# Side chains at the interface of a nanobody and a bacterial amidase

The target, N-acetylmuramoyl-L-alanine amidase from Bacteroidales (possibly a single domain of it): MTYDNISSQYQNYRRIALIVVHCSATRADRSFPVEALRRCHVQERGFADIGYHFYITRDGITHVCRPIDHIGAHARCFNDHSIGVCYEGGLDEQGQPADTRTMEQKIALIALLRQLRLDYPEARIAGHNELSTNVHKACPCFKASREYKDL

The starting binder, a nanobody (VHH): QVQLVESGGGLVQAGGSLRLSCAASGFTPRNSAIGWYRQAPGKQRELVAAIVLGRTTVYGDSVKGRFTISRGNAKNTVYLQMNSLSVEDTAVYYCARIDIFYGLRLDGRLEVYWGQGTQVTVSS

Structure prediction before any mutation:
């Protein structure tokens, strides 16, 4: 199964106009695996599932989380028409916002985002911090719209 | 069939330089990610530099500022210029093609195709 198959299977349920890039806001020197993300979102925040559609761990593995045809819980006011893509990290060893992406994550992000742009050619790519109604200034700790402008 | 052939390895004194070449057949660097990995004795293979989609370069922290990855104009060739080498850079260096055009594997990993490797030895 590829994410092409995932997008084809669910594309008709909702229109996607936006792909939002996030970080988990966790320290880069510590592990925050999918199970911890799930516990945080489901048990601690009360979400029905992980809020993001994709999660990229520090080793560059892309985890498929919430189904694309389900509305996410990752960007207030934007969830119903967007896909949430999150990378593990975003805080340095002192707990301060930083671009902590590993080489593997940078490559995996480009690979995933390029495929999503092919599947949803009307969807623009933006960082969480570039959405006007979201006050998380640092997340994803780099300017995603600039970095991915040519995908 | 895609083939990756490395060259340019050898013995060099600490502080010196080497230039590795990777001849890739069957595709262009503009359509994939081409990277250099290295494996020192007793260590895991690690990515040290890559060109993604023929234009975006990424580097590992231990080599940033010392290593430069580039592509050749006339051929499907990728180079790794290694400057200011130290004993810790001693390893087998592998050219690799990272597949970014096929969907994810079921386990969420990108497919990686390896060359045979070329030994780099840095003497003190």
């Amino acid at each position: 199964m590829t994410y092409d198959n995932i997008s084809s299977q669910y594309q008709n349920y909702r229109r996607i106009a936006l792909i939002v890039v996030h970080c988990s806001a966790t320290r880069a020197d510590r592990s925050f695996p999918v199970e911890a993300l799930r516990r945080c979102h489901v048990q601690e925040r009360g979400f029905a599932d992980i809020g993001y559609h994709f999660y990229i761990t520090r080793d560059g593995i892309t985890h498929v989380c919430r189904p694309i045809d389900h509305i996410g819980a990752h960007a207030r006011c934007f969830n119903d028409h967007s896909i949430g893509v999150c990378y593990e990290g975003g805080l340095d060893e002192q707990g301060q916002p930083a671009d902590t992406r590993t080489m593997e994550q940078k490559i995996a992000l480009i690979a995933l985002l390029r495929q999503l742009r092919l599947d949803y050619p009307e969807a623009r790519i933006a960082g969480h911090n570039e959405l006007s109604t979201n006050v998380h200034k640092a997340c994803p700790c780099f300017k995603a719209s600039r970095e991915y402008k040519d995908l | 069939q895609v083939q990756l052939v490395e060259s340019g390895g050898g013995l060099v004194q600490a502080g010196g330089s080497l230039r590795l070449s990777c001849a890739a057949s069957g595709f262009t660097p503009r359509n994939s990610a081409i990277g250099w990995y290295r494996q020192a004795p007793g260590k895991q293979r690690e990515l040290v530099a890559a060109i993604v989609l023929g234009r975006t370069t990424v580097y590992g922290d231990s080599v940033k500022g010392r290593f430069t990855i580039s592509r050749g104009n006339a051929k499907n060739t990728v180079y790794l210029q290694m400057n200011s080498l130290s004993v810790e850079d001693t390893a087998v260096y592998y050219c690799a093609r990272i597949d970014i055009f096929y969907g994810l594997r079921l386990d969420g990993r990108l497919e990686v195709y390896w060359g045979q490797g070329t030994q780099v030895t840095v003497s003190s």

Numbering runs sequentially along each chain and follows no antibody scheme. All structures and binding effects here are computed, not measured.

The site has two parts. Along a helical stretch of the target, M103, I107, I110 and A111 form a nonpolar surface bordered by the positive K106 and R114. The binder covers it with framework L47, CDR2 residues V52, L53 and V58, and CDR3 residues I98, I100, F101 and L110. Beside it runs a target strand, where T62 shares a backbone hydrogen bond with binder G108 and also touches binder L104.

Each candidate is made from the reference, the best design so far, and compared with it. Swaps always refer to the binder.

## Positions facing the helix

With V58W, predicted binding stays put. In CDR2, valine touches target M103, K106 and I107. Tryptophan keeps these and reaches I110, but binder L53 loses its own contact with I110, so the larger side chain may simply trade one nonpolar contact for another. The starting design remains the reference.

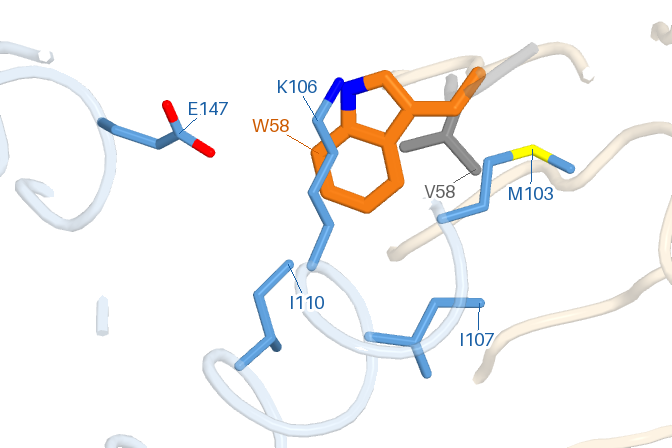
V58W beside target M103, K106, I107, I110 and E147, with the old side chain gray, the new one orange and the target residues blue. Each close-up shows one of several predicted models, with close polar atoms joined by dashes; only those that persist from model to model count as bonds in the text.

L110R is expected to weaken binding. This CDR3 leucine rests against target A111, whereas arginine hydrogen-bonds to the backbone of target D59, and the pose shifts. Binder V52 gains target I107, but V58 and I98 lose it, L53 leaves target I110, and binder R55 comes close to the like-charged target R114. A charged group probably suits this nonpolar spot poorly, and the swap is dropped.

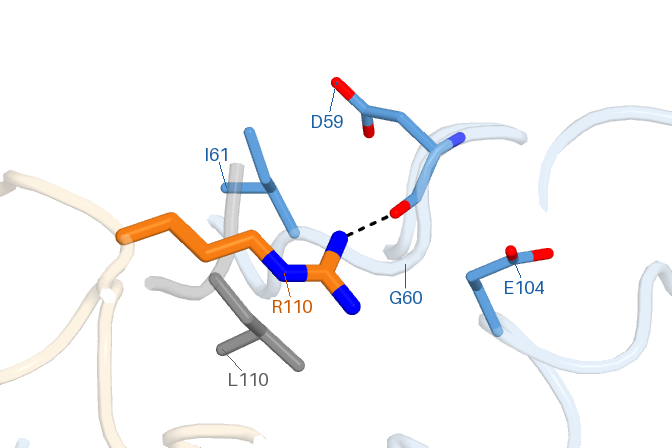
L110R near target D59, G60, I61 and E104, with the old binder laid onto the new pose.

## CDR3 between helix and strand

The next candidate is Y102L+G103D, and modelled binding is greatly enhanced. Neither original residue has a steady contact with the target. In a shifted pose, L102 settles against target T62, A111 and L112, bridging strand and helix, while D103 still has no steady partner. Binder L104 gains target F54 and Q115, and binder D107 gains a hydrogen bond to target H63, although L53 loses target I110.

Leucine plausibly fits a nonpolar recess that the larger, more polar tyrosine does not. Replacing a flexible glycine could also reshape the loop, so neither swap can take the credit alone. Both are carried forward in the new reference.

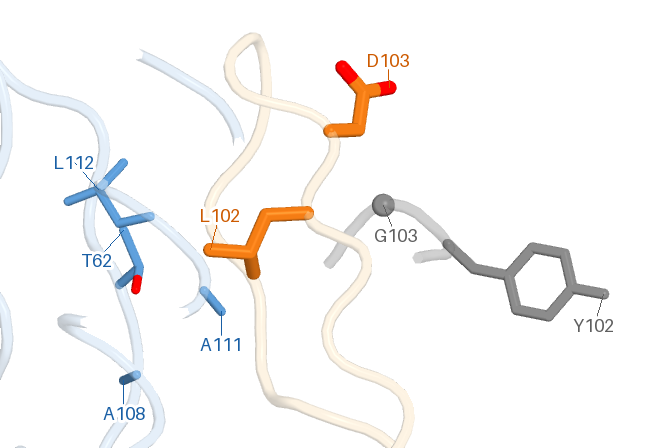
Y102L+G103D near target T62, A108, A111 and L112, with the old binder laid onto the new pose.

L104I leaves computed binding flat against the reference. Isoleucine meets target F54 and Q115 just as leucine does, which suggests that either branching pattern serves at this size. A hydrogen bond appears between binder N31 and target R114 without evident benefit, and leucine stays.

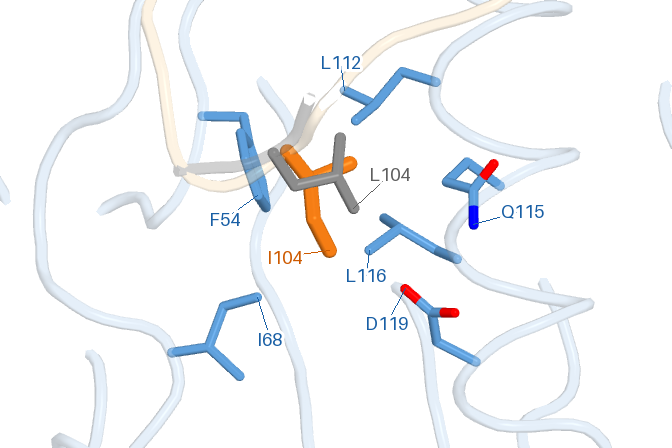
L104I among target F54, I68, L112, Q115, L116 and D119.

With L53V+L110F, predicted binding holds steady. Valine keeps the CDR2 contact with target R114. Binder L110, which in this pose touches target I107, becomes a ring that also reaches target E104 and A108, and binder D61 forms a salt bridge with target K106. Added contacts do not necessarily make a better design, and the pair is not kept.

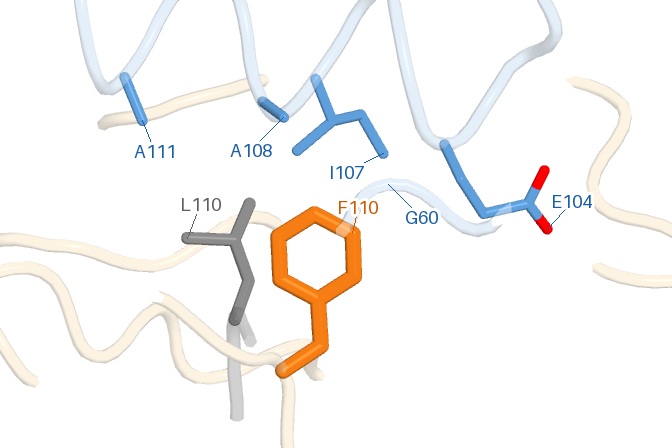
L110F beside target G60, E104, I107, A108 and A111.

L102Q+G108L is expected to reduce binding. Glutamine gives up leucine's contacts with target T62, A111 and L112 and lies against Q115 instead. Binder L108 preserves the backbone hydrogen bond to target T62 and adds contact with that residue. A polar amide withdrawing from a largely nonpolar recess is the likelier cause, though losing glycine could also strain the loop. The reference stands.

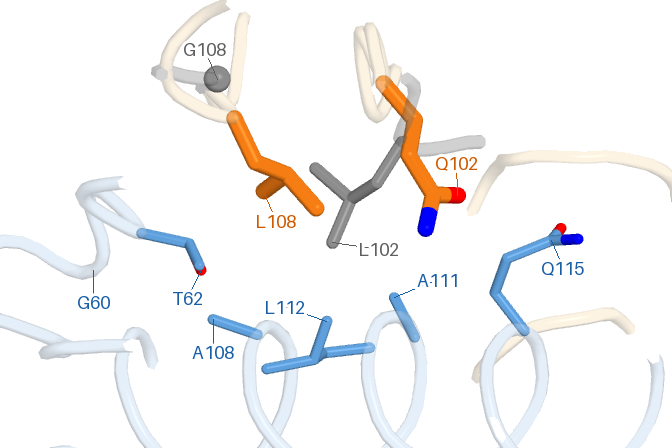
L102Q+G108L with target G60, T62, A108, A111, L112 and Q115.

## CDR2 and the base of CDR3 along the helix

Next comes V52I+Y59G, which diminishes modelled binding. Isoleucine touches target I107 and I110 as valine does. Tyrosine only grazes target M103 and K106, and glycine grazes M103. The larger changes are in CDR3, where L102 loses target A111, L104 exchanges target Q115 for V64, D107 loses its bond to target H63, and I100 gains target R114. Extra bulk at 52 or a looser backbone at 59 may alter how the binder sits, but the two cannot be separated here. Neither is kept.

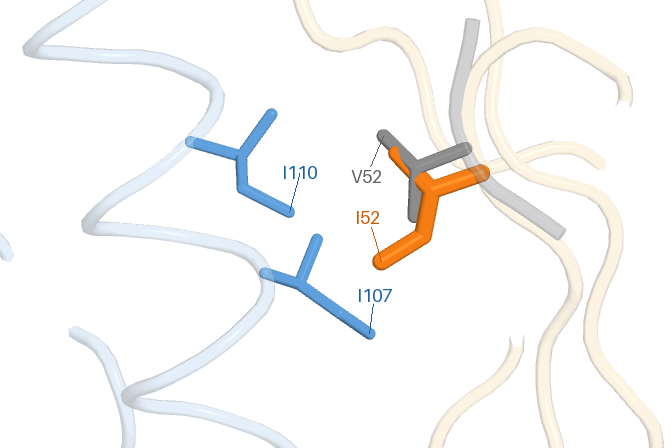
V52I against target I107 and I110.

L53V on its own leaves computed binding level with the reference. Both side chains lie against target R114, whose long hydrocarbon stem can accommodate a nonpolar neighbour. Leucine's extra carbon appears dispensable, but removing it gains nothing, so L53 remains.

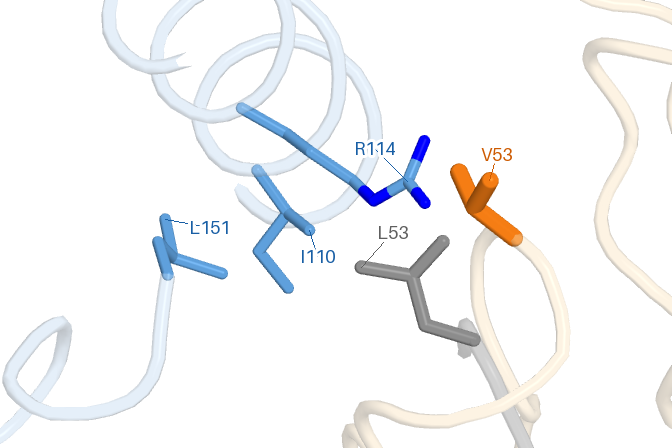
L53V near target I110, R114 and L151.

With Y59V, predicted binding stays where it is. Valine retains the faint contact with target M103 and loses that with K106, while binder L53 picks up target I110 and I100 picks up target R114. The tyrosine ring therefore seems unimportant, which points to either I52 or glycine specifically as the trouble in V52I+Y59G. The reference is unchanged.

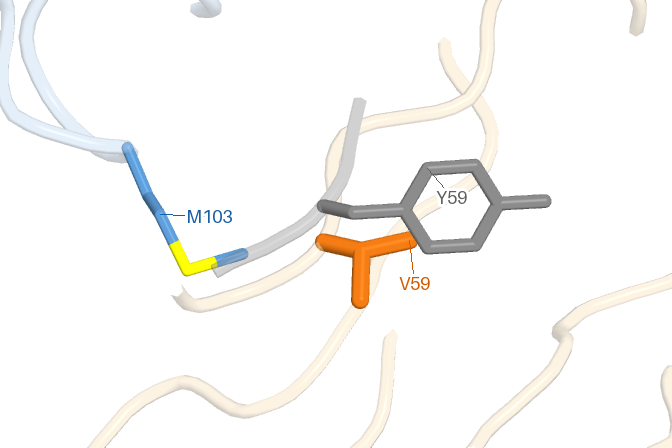
Y59V beside target M103.

V58W, now made on the reference carrying Y102L+G103D, is expected to weaken binding. Valine here touches target M103 and K106, whereas tryptophan keeps K106 and trades M103 for I107 and I110. In CDR3, L102 loses target A111, L104 loses target Q115, and D107 loses its bond to target H63. New contacts from L104 to target T62 and V64, and from binder N31 to target R114, apparently do not compensate.

The same swap is neutral in the starting design, so the bulky ring may be tolerable in that pose yet disturb the way CDR3 sits in this one. Valine stays.

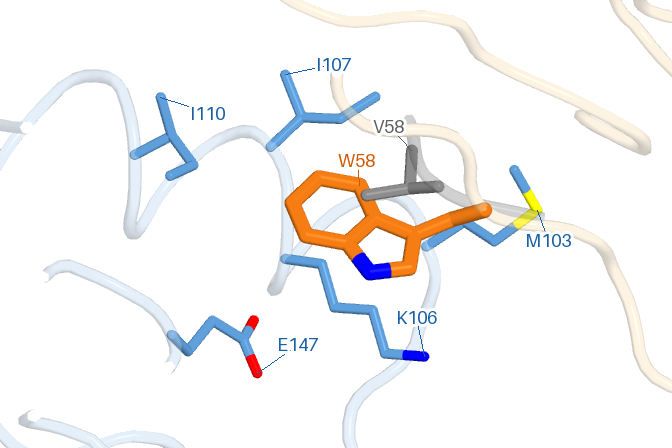
V58W with target M103, K106, I107, I110 and E147.

The next candidate, I98W, sharply diminishes modelled binding. At the base of CDR3, isoleucine only brushes target I107, and tryptophan makes fuller contact with it. The contacts do not explain the loss. One possibility is that the large ring crowds the binder's own loop, and the swap is discarded.

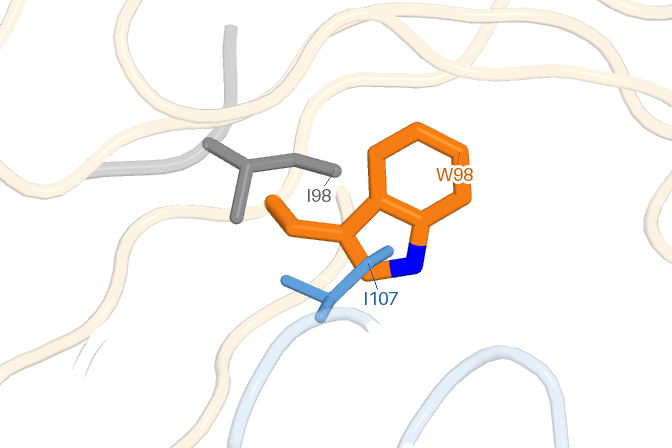
I98W beside target I107.

Y59R leaves computed binding flat against the reference. Arginine skims target M103, as tyrosine does, and no longer reaches K106. Elsewhere, binder N31 hydrogen-bonds to target R114 and L53 regains target I110. Position 59 seems peripheral enough to accept even a charge, and tyrosine is retained.

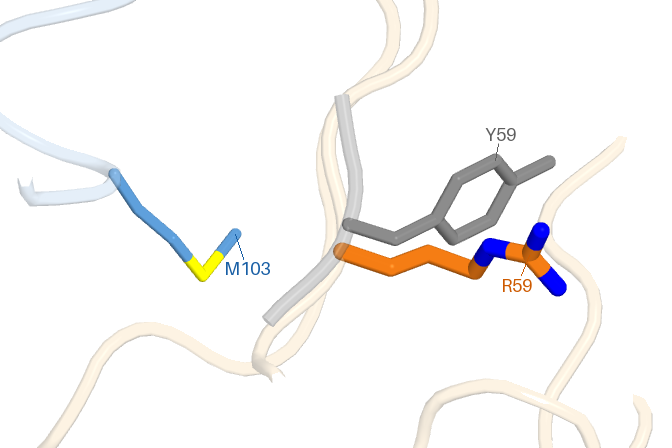
Y59R beside target M103.

## The strand edge and its surroundings

With D107Y, predicted binding goes up. In CDR3, aspartate touches and hydrogen-bonds to target H63 and also bonds to the backbone of V64, whereas tyrosine makes only glancing contact with target T62 and V64. Binder L102 meanwhile gains target Q115 and loses A111.

These contacts do not readily explain the gain. A carboxylate must shed water to enter an interface, and its hydrogen bonds may not repay that cost here. D107Y joins Y102L+G103D in the new reference.

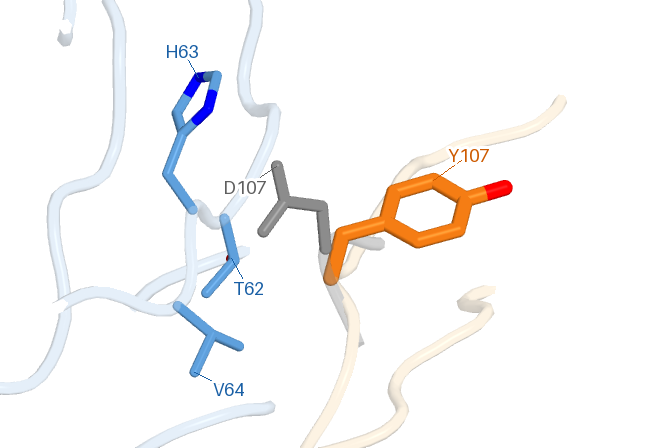
D107Y alongside target T62, H63 and V64.

D103N+L104G is expected to lower binding. Asparagine, like aspartate, hardly reaches target V64. Glycine at 104 gives up leucine's contacts with target F54 and Q115 and only grazes V64, and binder L102 loses target T62. Removing a nonpolar side chain and loosening the loop is a plausible cause, though the lost charge at 103 is not tested separately. The pair is dropped.

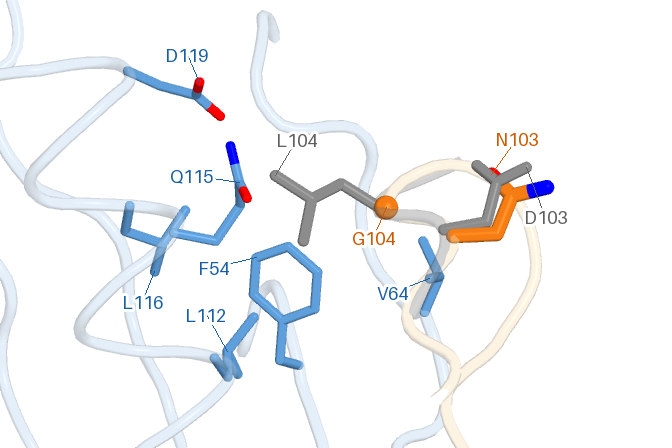
D103N+L104G among target F54, V64, L112, Q115, L116 and D119.

Here L104I is examined with Y107 in place, and modelled binding is unaffected. Isoleucine keeps target F54 but loses Q115. Together with the other variants at 104, this suggests that nonpolar bulk against F54 matters more than its exact shape. Leucine again stays.

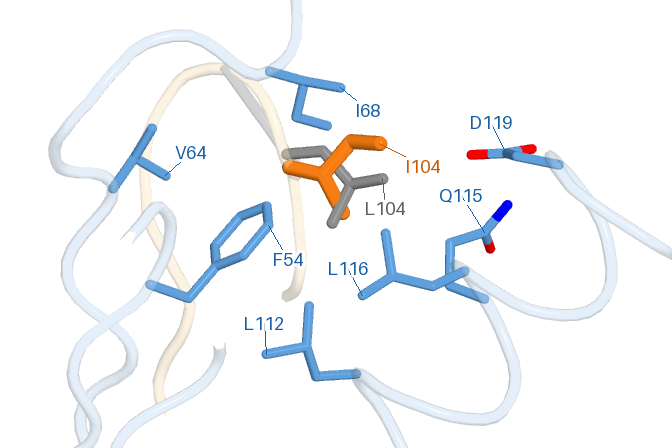
L104I among target F54, V64, I68, L112, Q115, L116 and D119.

L53F+Y107L leaves computed binding about even with the reference. Phenylalanine extends the CDR2 contact from target R114 to I110 and A111. Leucine at 107 skims target T62 and V64 as tyrosine does, and binder L102 loses T62. The result fits the idea that position 107 benefits from losing aspartate more than from gaining a ring, although the two swaps could offset each other. Neither is carried forward.

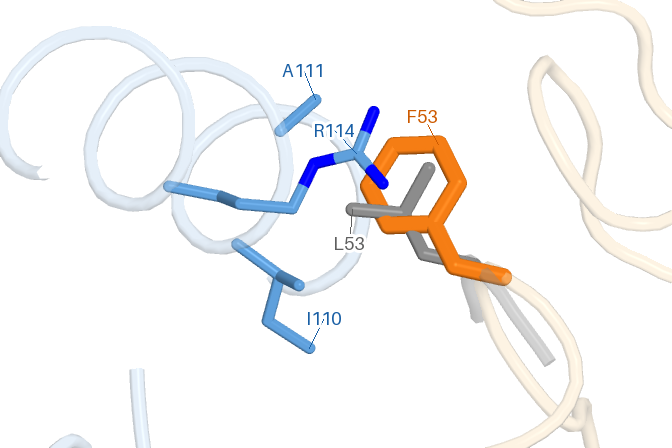
L53F against target I110, A111 and R114.

## The whole interface

The best design overall carries Y102L+G103D+D107Y. It is predicted to bind far better than the start, and its interface is modelled with confidence.

Its sequence: QVQLVESGGGLVQAGGSLRLSCAASGFTPRNSAIGWYRQAPGKQRELVAAIVLGRTTVYGDSVKGRFTISRGNAKNTVYLQMNSLSVEDTAVYYCARIDIFLDLRLYGRLEVYWGQGTQVTVSS

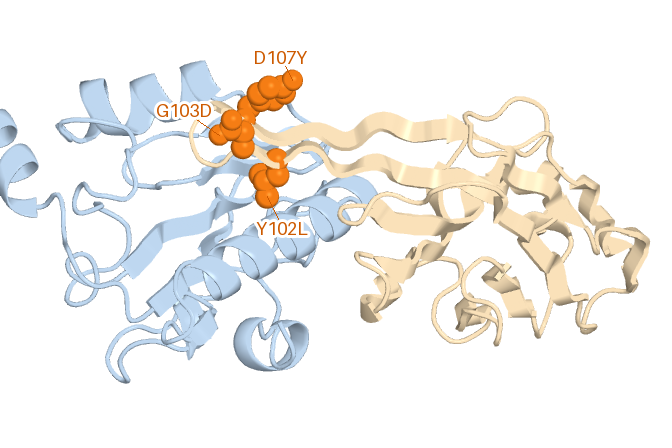
The whole final complex, with the target pale blue, the binder pale orange and the side chains of Y102L+G103D+D107Y as orange spheres.

The predictions favor a binder whose CDR3 places medium-sized nonpolar side chains between the target's helix and strands. Leucine at 102, introduced together with D103, meets target T62, L112 and Q115, and leucine or isoleucine at 104 covers target F54. Binder G108 holds the strand through a backbone hydrogen bond to T62. Next to it, position 107 does better with tyrosine, and perhaps leucine, than with aspartate.

Along the helix, the favored surface is also nonpolar. Binder L47, V52, V58, I100 and L110, helped by T56, cover target M103, K106, I107, I110 and A111. There is latitude at binder 53, where leucine, valine and, in a paired swap, phenylalanine all lie against target R114, and at 59, which accepts tyrosine, valine or arginine.

The predictions argue most strongly against tryptophan at binder 98. They also disfavor arginine at 110, and tryptophan at 58 once L102 and D103 are present. L102Q+G108L, V52I+Y59G and D103N+L104G are best avoided as pairs, since their individual swaps are never isolated. On this target, keeping the CDR3 leucines seated appears to count for more than adding bulk or hydrogen bonds.